Q: The target is an outer membrane protein OmpA-like peptidoglycan-associated protein from Streptomyces: MTHELQAEVLFSRDSARLGGSARSRIASIAREIEQRAATRVRVAGFTDDLGSSTHGDVLSKQRADAVRDVLASELRPTAITVESRGFGERHPVASNATEAGRMKNRRVEISFT

The starting binder is an antibody Fv: VH: QVQLVQSGAEVKKPGASVKVSCKGSGYTFIYSIMHWVRQAPGQRLEWIGEINPKTRKTKYNQKFKGRVTLTVDISASTAYMELSSLRSEDTAVYYCARDDGDIELDIWGQGTLVTVSS VL: DVVMTQSPLSLPVTPGEPASISCRSSQSLLFSEDVNALNWYLQKPGQSPQLLIYGASYRASGVPDRFSGSGSGTDFTLKISRVEAEDVGVYYCMQSAEKPYTFGQGTKVEIK

The two are predicted to dock like this:
């Protein structure tokens, strides 16, 4: 099961700081994880190709960690493993040639099994 | 050029502690996670833990049961691994290796031999 | 912990011939969609490990194209299309899908 969340919905521009509505969305996913009796959660952060590759690597990791931390705080009690990684710009899901495509690439993916 | 340079070989008695240093150069130190891995003679590589230099947050392999401490000195671009209550089975080569935010353990230090003998 | 199992553990080769190393994990290494958290390393005699392949199939910078990685989920393969004398050493797979990160036993490649 995979949820894809757009960075513009979750974070301020060029930031890993989560807003209140973002936290509610993540808490809803945590309830689904528990309802499905999942034992493994993997959080992946991604960027578009703008800016330096180093900046994208740092930001994508920070964003994945922020989401992971909210998931971990919402999950009750726990044999559930939650891991997070940043992947920078290297895995686009849409064209980086357009802003619409770049918006799709700026994302966090939450996978659980 | 990214480079990790470790401190020299150490000989210790059982029960002592050792502190290995790892100086990074050629990249922005606080933007990469530093990992530590060891290789005992005839054994597979074993992940010890990691430290985020910016936040100082750590994660440890539970096999070490609180005997390992990872720290950093940002001004010196240097990471440290301290292993306490040394045993003969801790005899190994200890490596630092960085995580560039995308690729885990992409660059490794040269290794530090720690010998624990009575 | 995720158990990583390599085969063979010893691989004598003739220069110019292909070589293949298998790595299996006790759990899926798919971290997201098509991203496998599996790296390959070569430790040449007297040296530290060096990265060859990351994400199961991507060559690290400076790695010759005779090295290729494949596989997904739990089964992975490293291939050397034409072994050269400089390729001798111990090859390790490593998973980074969950902590602790874990390594295979190593495959010693040597000239026969």
């Amino acid at each position: 099961m995979t949820h894809e969340l757009q960075a513009e919905v979750l974070f301020s521009r060029d930031s890993a700081r989560l807003g209140g509505s973002a936290r509610s969305r993540i808490a809803s996913i945590a309830r689904e994880i528990e309802q499905r009796a999942a034992t493994r959660v993997r959080v992946a952060g991604f960027t578009d190709d703008l800016g330096s590759s180093t900046h994208g690597d740092v930001l994508s990791k920070q964003r994945a960690d922020a989401v992971r931390d909210v998931l971990a705080s919402e999950l009750r009690p726990t044999a559930i493993t939650v891991e997070s990684r940043g992947f920078g710009e290297r895995h686009p899901v849409a064209s980086n040639a357009t802003e619409a495509g770049r918006m799709k690439n700026r994302r966090v993916e939450i996978s659980f099994t | 050029q990214v480079q990790l340079v470790q401190s020299g070989a150490e000989v210790k008695k059982p029960g002592a502690s050792v502190k290995v240093s790892c100086k990074g150069s050629g990249y922005t130190f606080i933007y990469s996670i530093m990992h530590w891995v060891r290789q005992a003679p005839g054994q597979r590589l074993e992940w010890i833990g990691e430290i985020n230099p910016k936040t100082r947050k750590t994660k440890y392999n539970q096999k070490f049961k609180g005997r390992v401490t990872l720290t950093v000195d940002i001004s010196a671009s240097t990471a440290y691994m301290e292993l306490s209550s040394l045993r003969s089975e801790d005899t190994a080569v200890y490596y630092c290796a960085r995580d560039d935010g995308d690729i885990e353990l992409d660059i490794w230090g040269q290794g530090t031999l720690v010998t624990v003998s009575s | 912990d995720v158990v990583m199992t390599q085969s063979p553990l010893s691989l004598p080769v003739t220069p110019g011939e292909p070589a293949s190393i298998s790595c299996r994990s006790s759990q899926s290494l798919l971290f997201s969609e098509d991203v496998n958290a599996l790296n390959w390393y070569l430790q040449k005699p007297g040296q530290s490990p060096q990265l060859l392949i990351y994400g199961a199939s991507y060559r690290a910078s400076g790695v010759p194209d005779r090295f290729s990685g494949s596989g997904s989920g739990t089964d992975f393969t490293l291939k050397i299309s034409r072994v050269e004398a400089e390729d001798v050493g111990v090859y390790y797979c490593m998973q980074s899908a969950e902590k602790p990160y874990t390594f295979g036993q190593g495959t010693k490649v040597e000239i026969k």

Where do they meet?

A: The site spans target strands carrying Arg40, Arg42, Glu83, Arg85 and Glu109, a loop with Phe87, Arg90 and His91, and a helix with Thr54, Asp57 and Val58. Numbering runs sequentially along each chain, without an antibody scheme. All structures here are models, and the effects on binding are computed from them rather than measured.

Q: Call the best design so far the template. What does light-chain K99H do in CDR-L3?

A: Predicted affinity rises sharply. The lysine only hydrogen-bonds to target Glu83 through its backbone. Histidine keeps that bond, adds one from its side chain and packs against the glutamate. That closer fit probably explains the gain, and this mutant becomes the template.

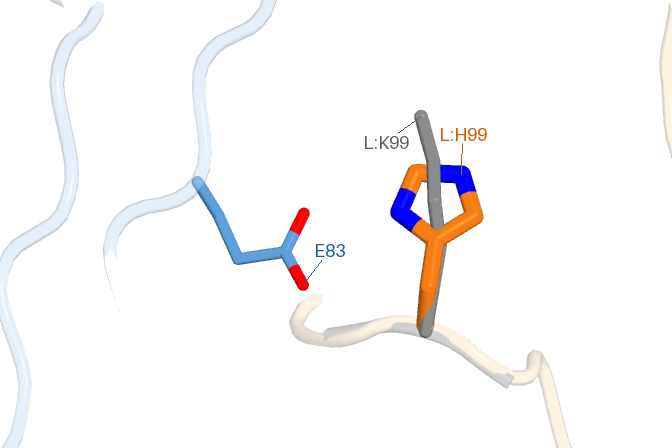
Light-chain K99H beside target Glu83, with the old side chain gray, the new one orange and the target blue. In every panel, a dashed line is a polar contact in that particular model; only those that persist from model to model count as bonds in the text.

Q: What about heavy-chain D100R, in CDR-H3?

A: Predicted affinity rises, so the mutation stays. The aspartate sits near target Asp57, acid beside acid. Arginine removes that pairing but lies near another positive charge, target Arg90, which appears to be the smaller penalty.

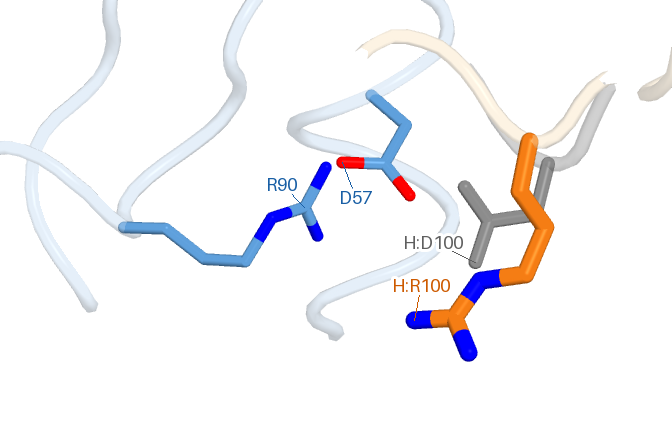
Heavy-chain D100R with target Asp57 and Arg90.

Q: And heavy-chain G101R with light-chain F31I and S32R?

A: Predicted affinity falls steeply, and the template stands. In the template, light-chain Phe31 lies across a broad target patch including Arg42, Ala44, Arg85 and Phe87, while heavy-chain Gly101 and light-chain Ser32 just graze the surface. The mutant cannot be placed reliably, so its contacts are unknown. Losing the ring could hurt, as could forcing arginines into small spaces.

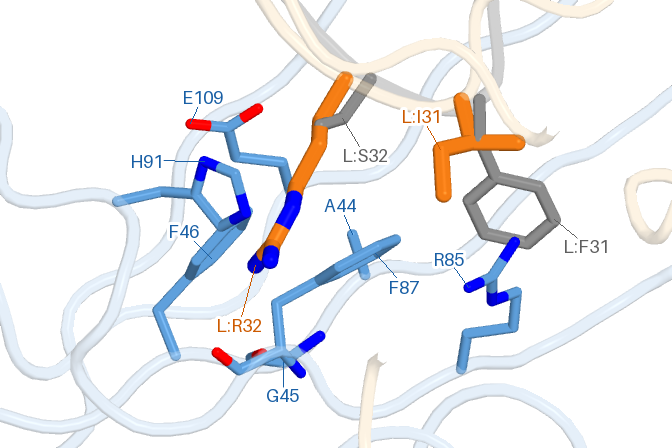
Light-chain F31I and S32R laid onto the template's pose, near target Ala44, Phe46, Arg85, Phe87 and Glu109.

Q: How does heavy-chain R100D fare with light-chain E98H?

A: There is a large fall in predicted affinity, and neither is kept. The pair restores the heavy-chain aspartate and removes light-chain Glu98, which forms salt bridges with target Arg40 and Arg42. No trustworthy arrangement emerges, and this mutant alone cannot divide the blame.

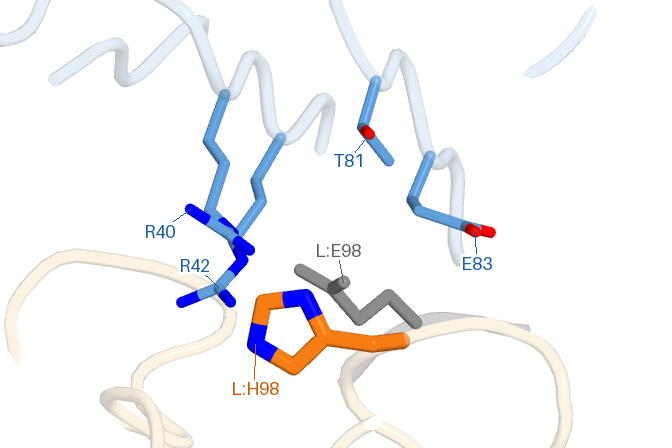
Light-chain E98H overlaid on the template's pose, with target Arg40, Arg42 and Glu83.

Q: What does light-chain E98H do alone?

A: Predicted affinity falls sharply here too, so the glutamate stays. The mutant's position on the target is uncertain, but a mostly neutral histidine is probably a poor substitute for an acid facing target Arg40 and Arg42.

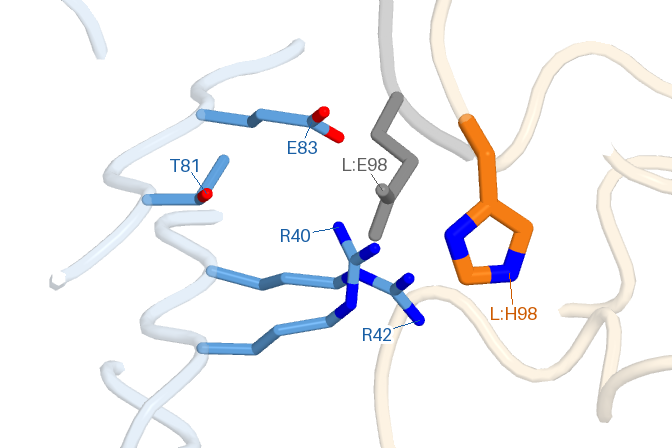
Light-chain E98H with target Arg40, Arg42, Thr81 and Glu83.

Q: What happens with light-chain E33P and D34N, in CDR-L1?

A: Predicted affinity rises, and both enter the template. The glutamate brushes target Glu109, whereas proline rests against target Thr2. Neither residue at light-chain position 34 makes a stable contact in this comparison. Removing negative charge near target Glu109 may help, and proline may stiffen the loop, but the two mutations' effects are not separated.

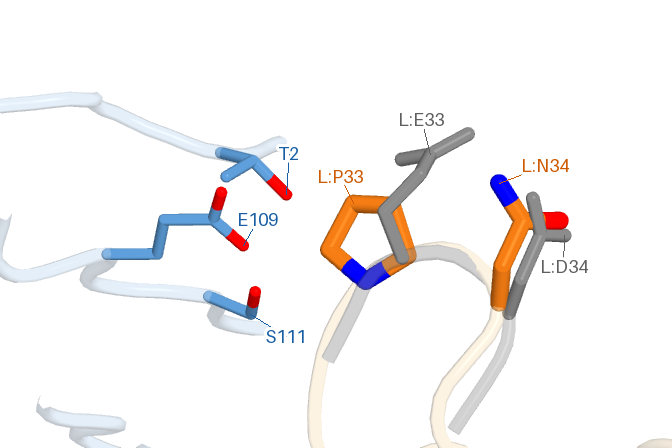
Light-chain E33P and D34N with target Thr2, Glu109 and Ser111.

Q: How about heavy-chain I103G with light-chain A97D?

A: Predicted affinity falls, leaving the template unchanged. The alanine lightly touches target Arg42 and Glu83, while aspartate forms salt bridges with target Arg40 and Arg42. The heavy-chain mutation trades a faint contact with target Arg90 for one with Arg85. Elsewhere, heavy-chain Glu104 loses its bridge to target Arg85, and light-chain Gln27 its hydrogen bond to target Arg40. Such losses may outweigh the new bridges, and either mutation could be responsible.

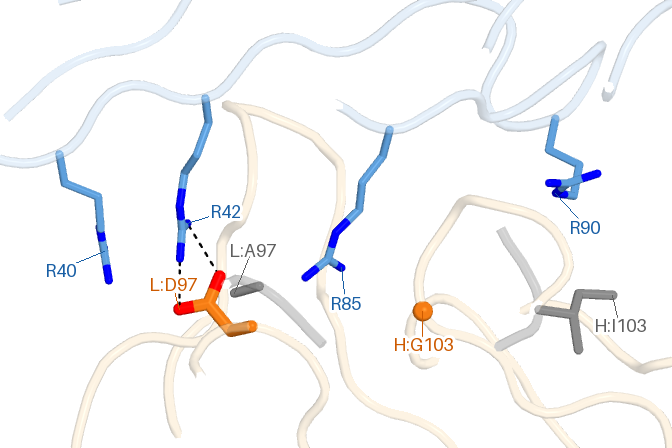
Light-chain A97D and heavy-chain I103G with target Arg40, Arg42, Arg85 and Arg90.

Q: And light-chain A97Y?

A: Predicted affinity falls a long way, and alanine remains. Tyrosine packs against target Arg40 and Arg42, but light-chain Gln27 and Ser28 lose contacts with those same arginines. The larger side chain seems to unsettle neighboring CDR-L1, as the aspartate may also do.

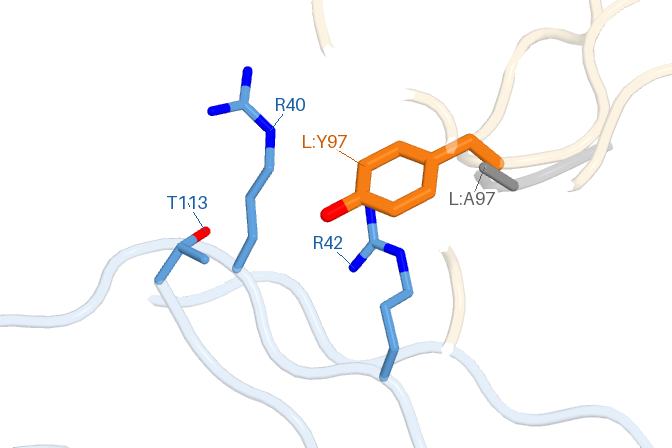
Light-chain A97Y with target Arg40, Arg42 and Thr113.

Q: What comes of heavy-chain N52R and D102G plus light-chain H99R?

A: Together they make predicted affinity rise, and all three carry forward. Light-chain Arg99 replaces histidine's hydrogen bonds and packing at target Glu83 with a salt bridge. Heavy-chain Gly102 gives up the aspartate's bridge to target Arg90 and hydrogen bond to His91, but heavy-chain Glu104 shifts from target Arg85 to Arg90, and heavy-chain Arg100 settles against target Asp57 and Arg90. Glycine may let CDR-H3 rearrange. Heavy-chain Arg52 replaces an asparagine with no lasting contact and approaches target Lys61, which offers no obvious benefit. No single mutation can take the credit.

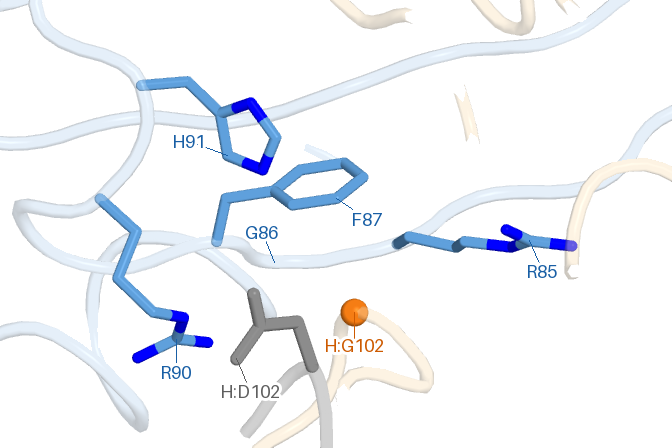
Heavy-chain D102G with target Arg85, Phe87, Arg90 and His91.

Q: What does light-chain P33R do?

A: Predicted affinity holds about level, so the template keeps proline. Proline lies against target Thr2 and Glu109. Arginine hydrogen-bonds to target Thr2 and forms a salt bridge with target Glu4, while light-chain Asn34 loses a backbone hydrogen bond that it makes to target Glu109 in this template. The gains and losses seem to cancel.

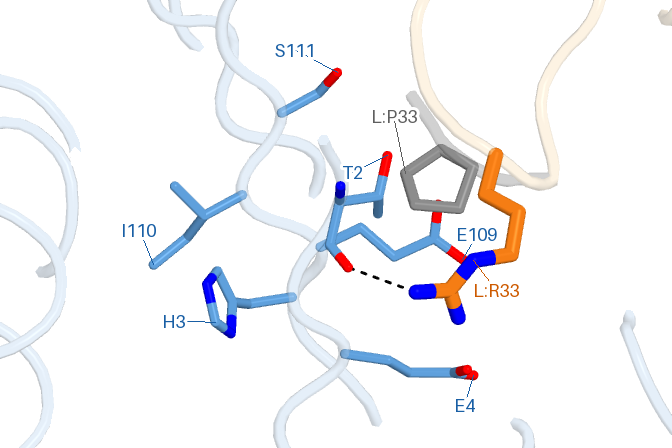
Light-chain P33R with target Thr2, Glu4 and Glu109.

Q: How do heavy-chain R100K and light-chain Y54R fare together?

A: Predicted affinity falls heavily, and both are set aside. Lysine keeps the salt bridge with target Asp57 but loses arginine's packing against target Arg90. The light-chain tyrosine, a framework residue, rests on target Arg90 and His91, and its replacement loses His91 while putting positive charge beside Arg90. That repulsion is a plausible cause, though the lysine may contribute.

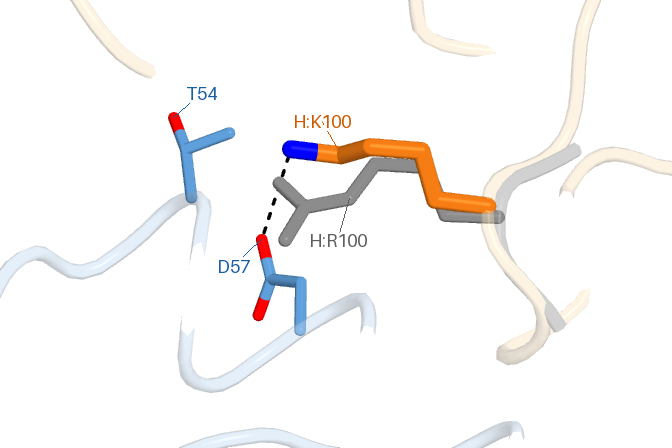
Heavy-chain R100K with target Thr54 and Asp57, the template laid onto the mutant's pose.

Q: What about heavy-chain G101A with light-chain S32W?

A: The result is a steep fall in predicted affinity, so the template stands. Tryptophan spreads over target Arg42, Ala44, Phe87 and Glu109 but lacks serine's hydrogen bond to Glu109, and light-chain Leu30 loses its backbone bond to target Arg42. The heavy-chain alanine, like glycine, only skims the target. Both mutants that enlarge these two positions fare badly, suggesting limited room at one or both.

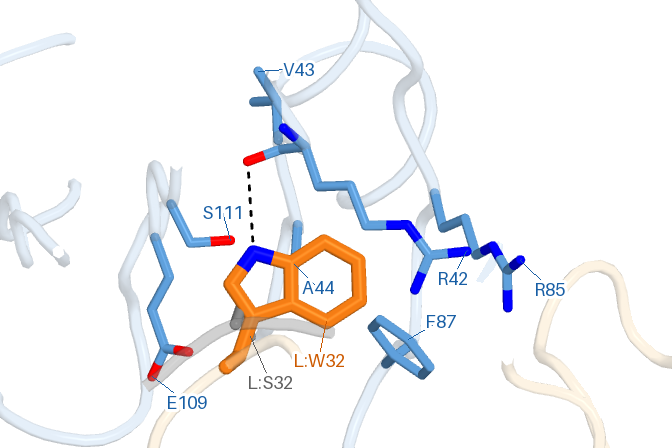
Light-chain S32W with target Arg42, Ala44, Phe87 and Glu109.

Q: And light-chain Y54T?

A: Predicted affinity falls, and tyrosine is retained. Threonine scarcely reaches target Arg90 and misses His91, and heavy-chain Arg100 also stops packing against target Arg90. New contacts elsewhere apparently fail to compensate. Since threonine adds no charge, the ring's packing itself seems to matter.

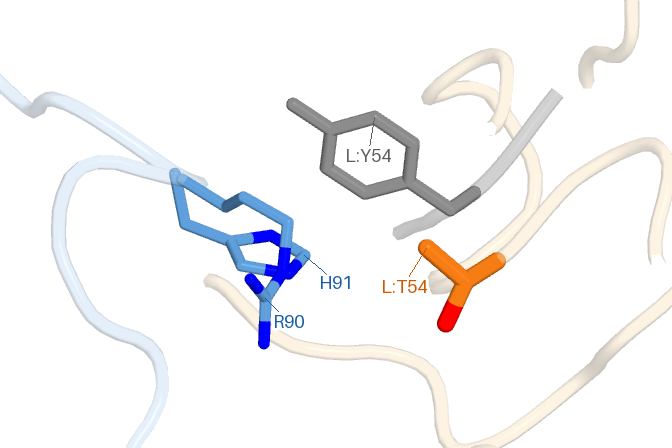
Light-chain Y54T with target Arg90 and His91.

Q: What does heavy-chain Y31L do in CDR-H1?

A: Predicted affinity is essentially unchanged, and the template keeps tyrosine. The ring touches Thr54 and Val58 on the target helix, while leucine reaches only Val58. The contact with target Thr54 therefore looks dispensable.

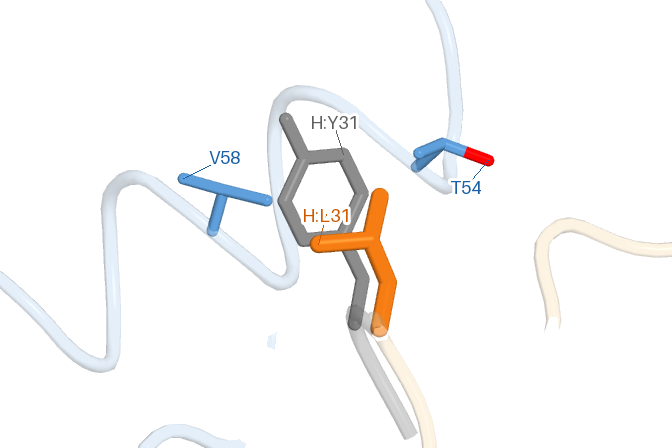
Heavy-chain Y31L with target Thr54 and Val58.

Q: How about heavy-chain R100D with heavy-chain I103Q?

A: Predicted affinity falls sharply, and neither is adopted. Glutamine packs against target Arg85, as isoleucine does. Aspartate, however, replaces the salt bridge to target Asp57 with a like-charge pairing and loses the packing against target Arg90. It is the likelier cause, given the earlier gain from heavy-chain D100R alone.

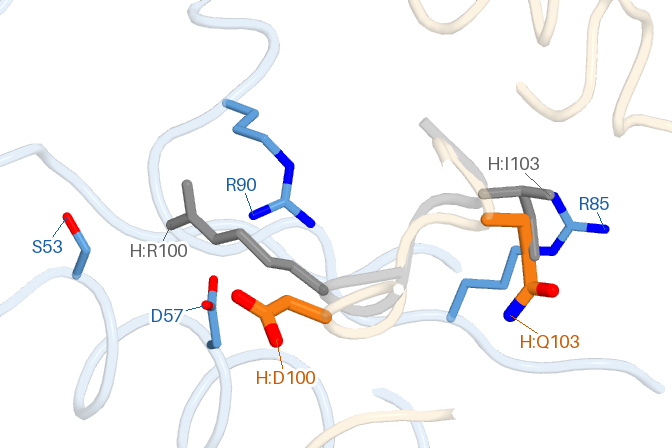
Heavy-chain R100D and I103Q with target Asp57, Arg85 and Arg90.

Q: Which design is best overall?

A: The current template, whose predicted affinity is far above the start's and whose interface is modelled with confidence. It carries heavy-chain N52R, D100R and D102G, and light-chain E33P, D34N and K99R.

Its sequence is: VH: QVQLVQSGAEVKKPGASVKVSCKGSGYTFIYSIMHWVRQAPGQRLEWIGEIRPKTRKTKYNQKFKGRVTLTVDISASTAYMELSSLRSEDTAVYYCARDRGGIELDIWGQGTLVTVSS VL: DVVMTQSPLSLPVTPGEPASISCRSSQSLLFSPNVNALNWYLQKPGQSPQLLIYGASYRASGVPDRFSGSGSGTDFTLKISRVEAEDVGVYYCMQSAERPYTFGQGTKVEIK

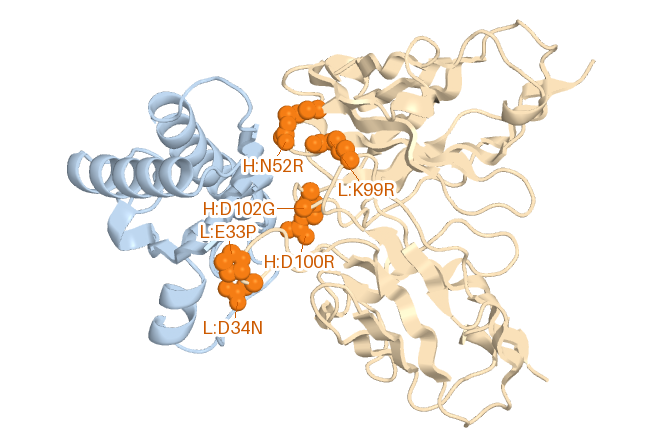
The whole final complex, with the target pale blue, the binder pale orange and side chains that differ from the start as orange spheres.

Q: What does this target want from a binder?

A: The predictions favor charges matched locally: an acid at light-chain position 98 facing target Arg40, and arginine rather than aspartate at heavy-chain position 100 facing target Asp57. Light-chain position 99 should engage target Glu83 through its side chain. Histidine helps there on its own, while arginine is supported only in combination.

They also favor aromatic packing, with light-chain Tyr54 against target Arg90 and His91 and, on less direct evidence, light-chain Phe31 across the strands. Near target Glu109, the preferred CDR-L1 has shed its acids and offers hydrogen bonds from light-chain Ser32 and Asn34. Light-chain position 33 accepts proline or arginine, and heavy-chain position 31 accepts tyrosine or leucine.

The predictions argue against bulk at light-chain position 97, and against enlarging light-chain Ser32 and heavy-chain Gly101 together. On this surface, a side chain can gain contacts of its own and still lower predicted affinity, apparently by disturbing those of its neighbors.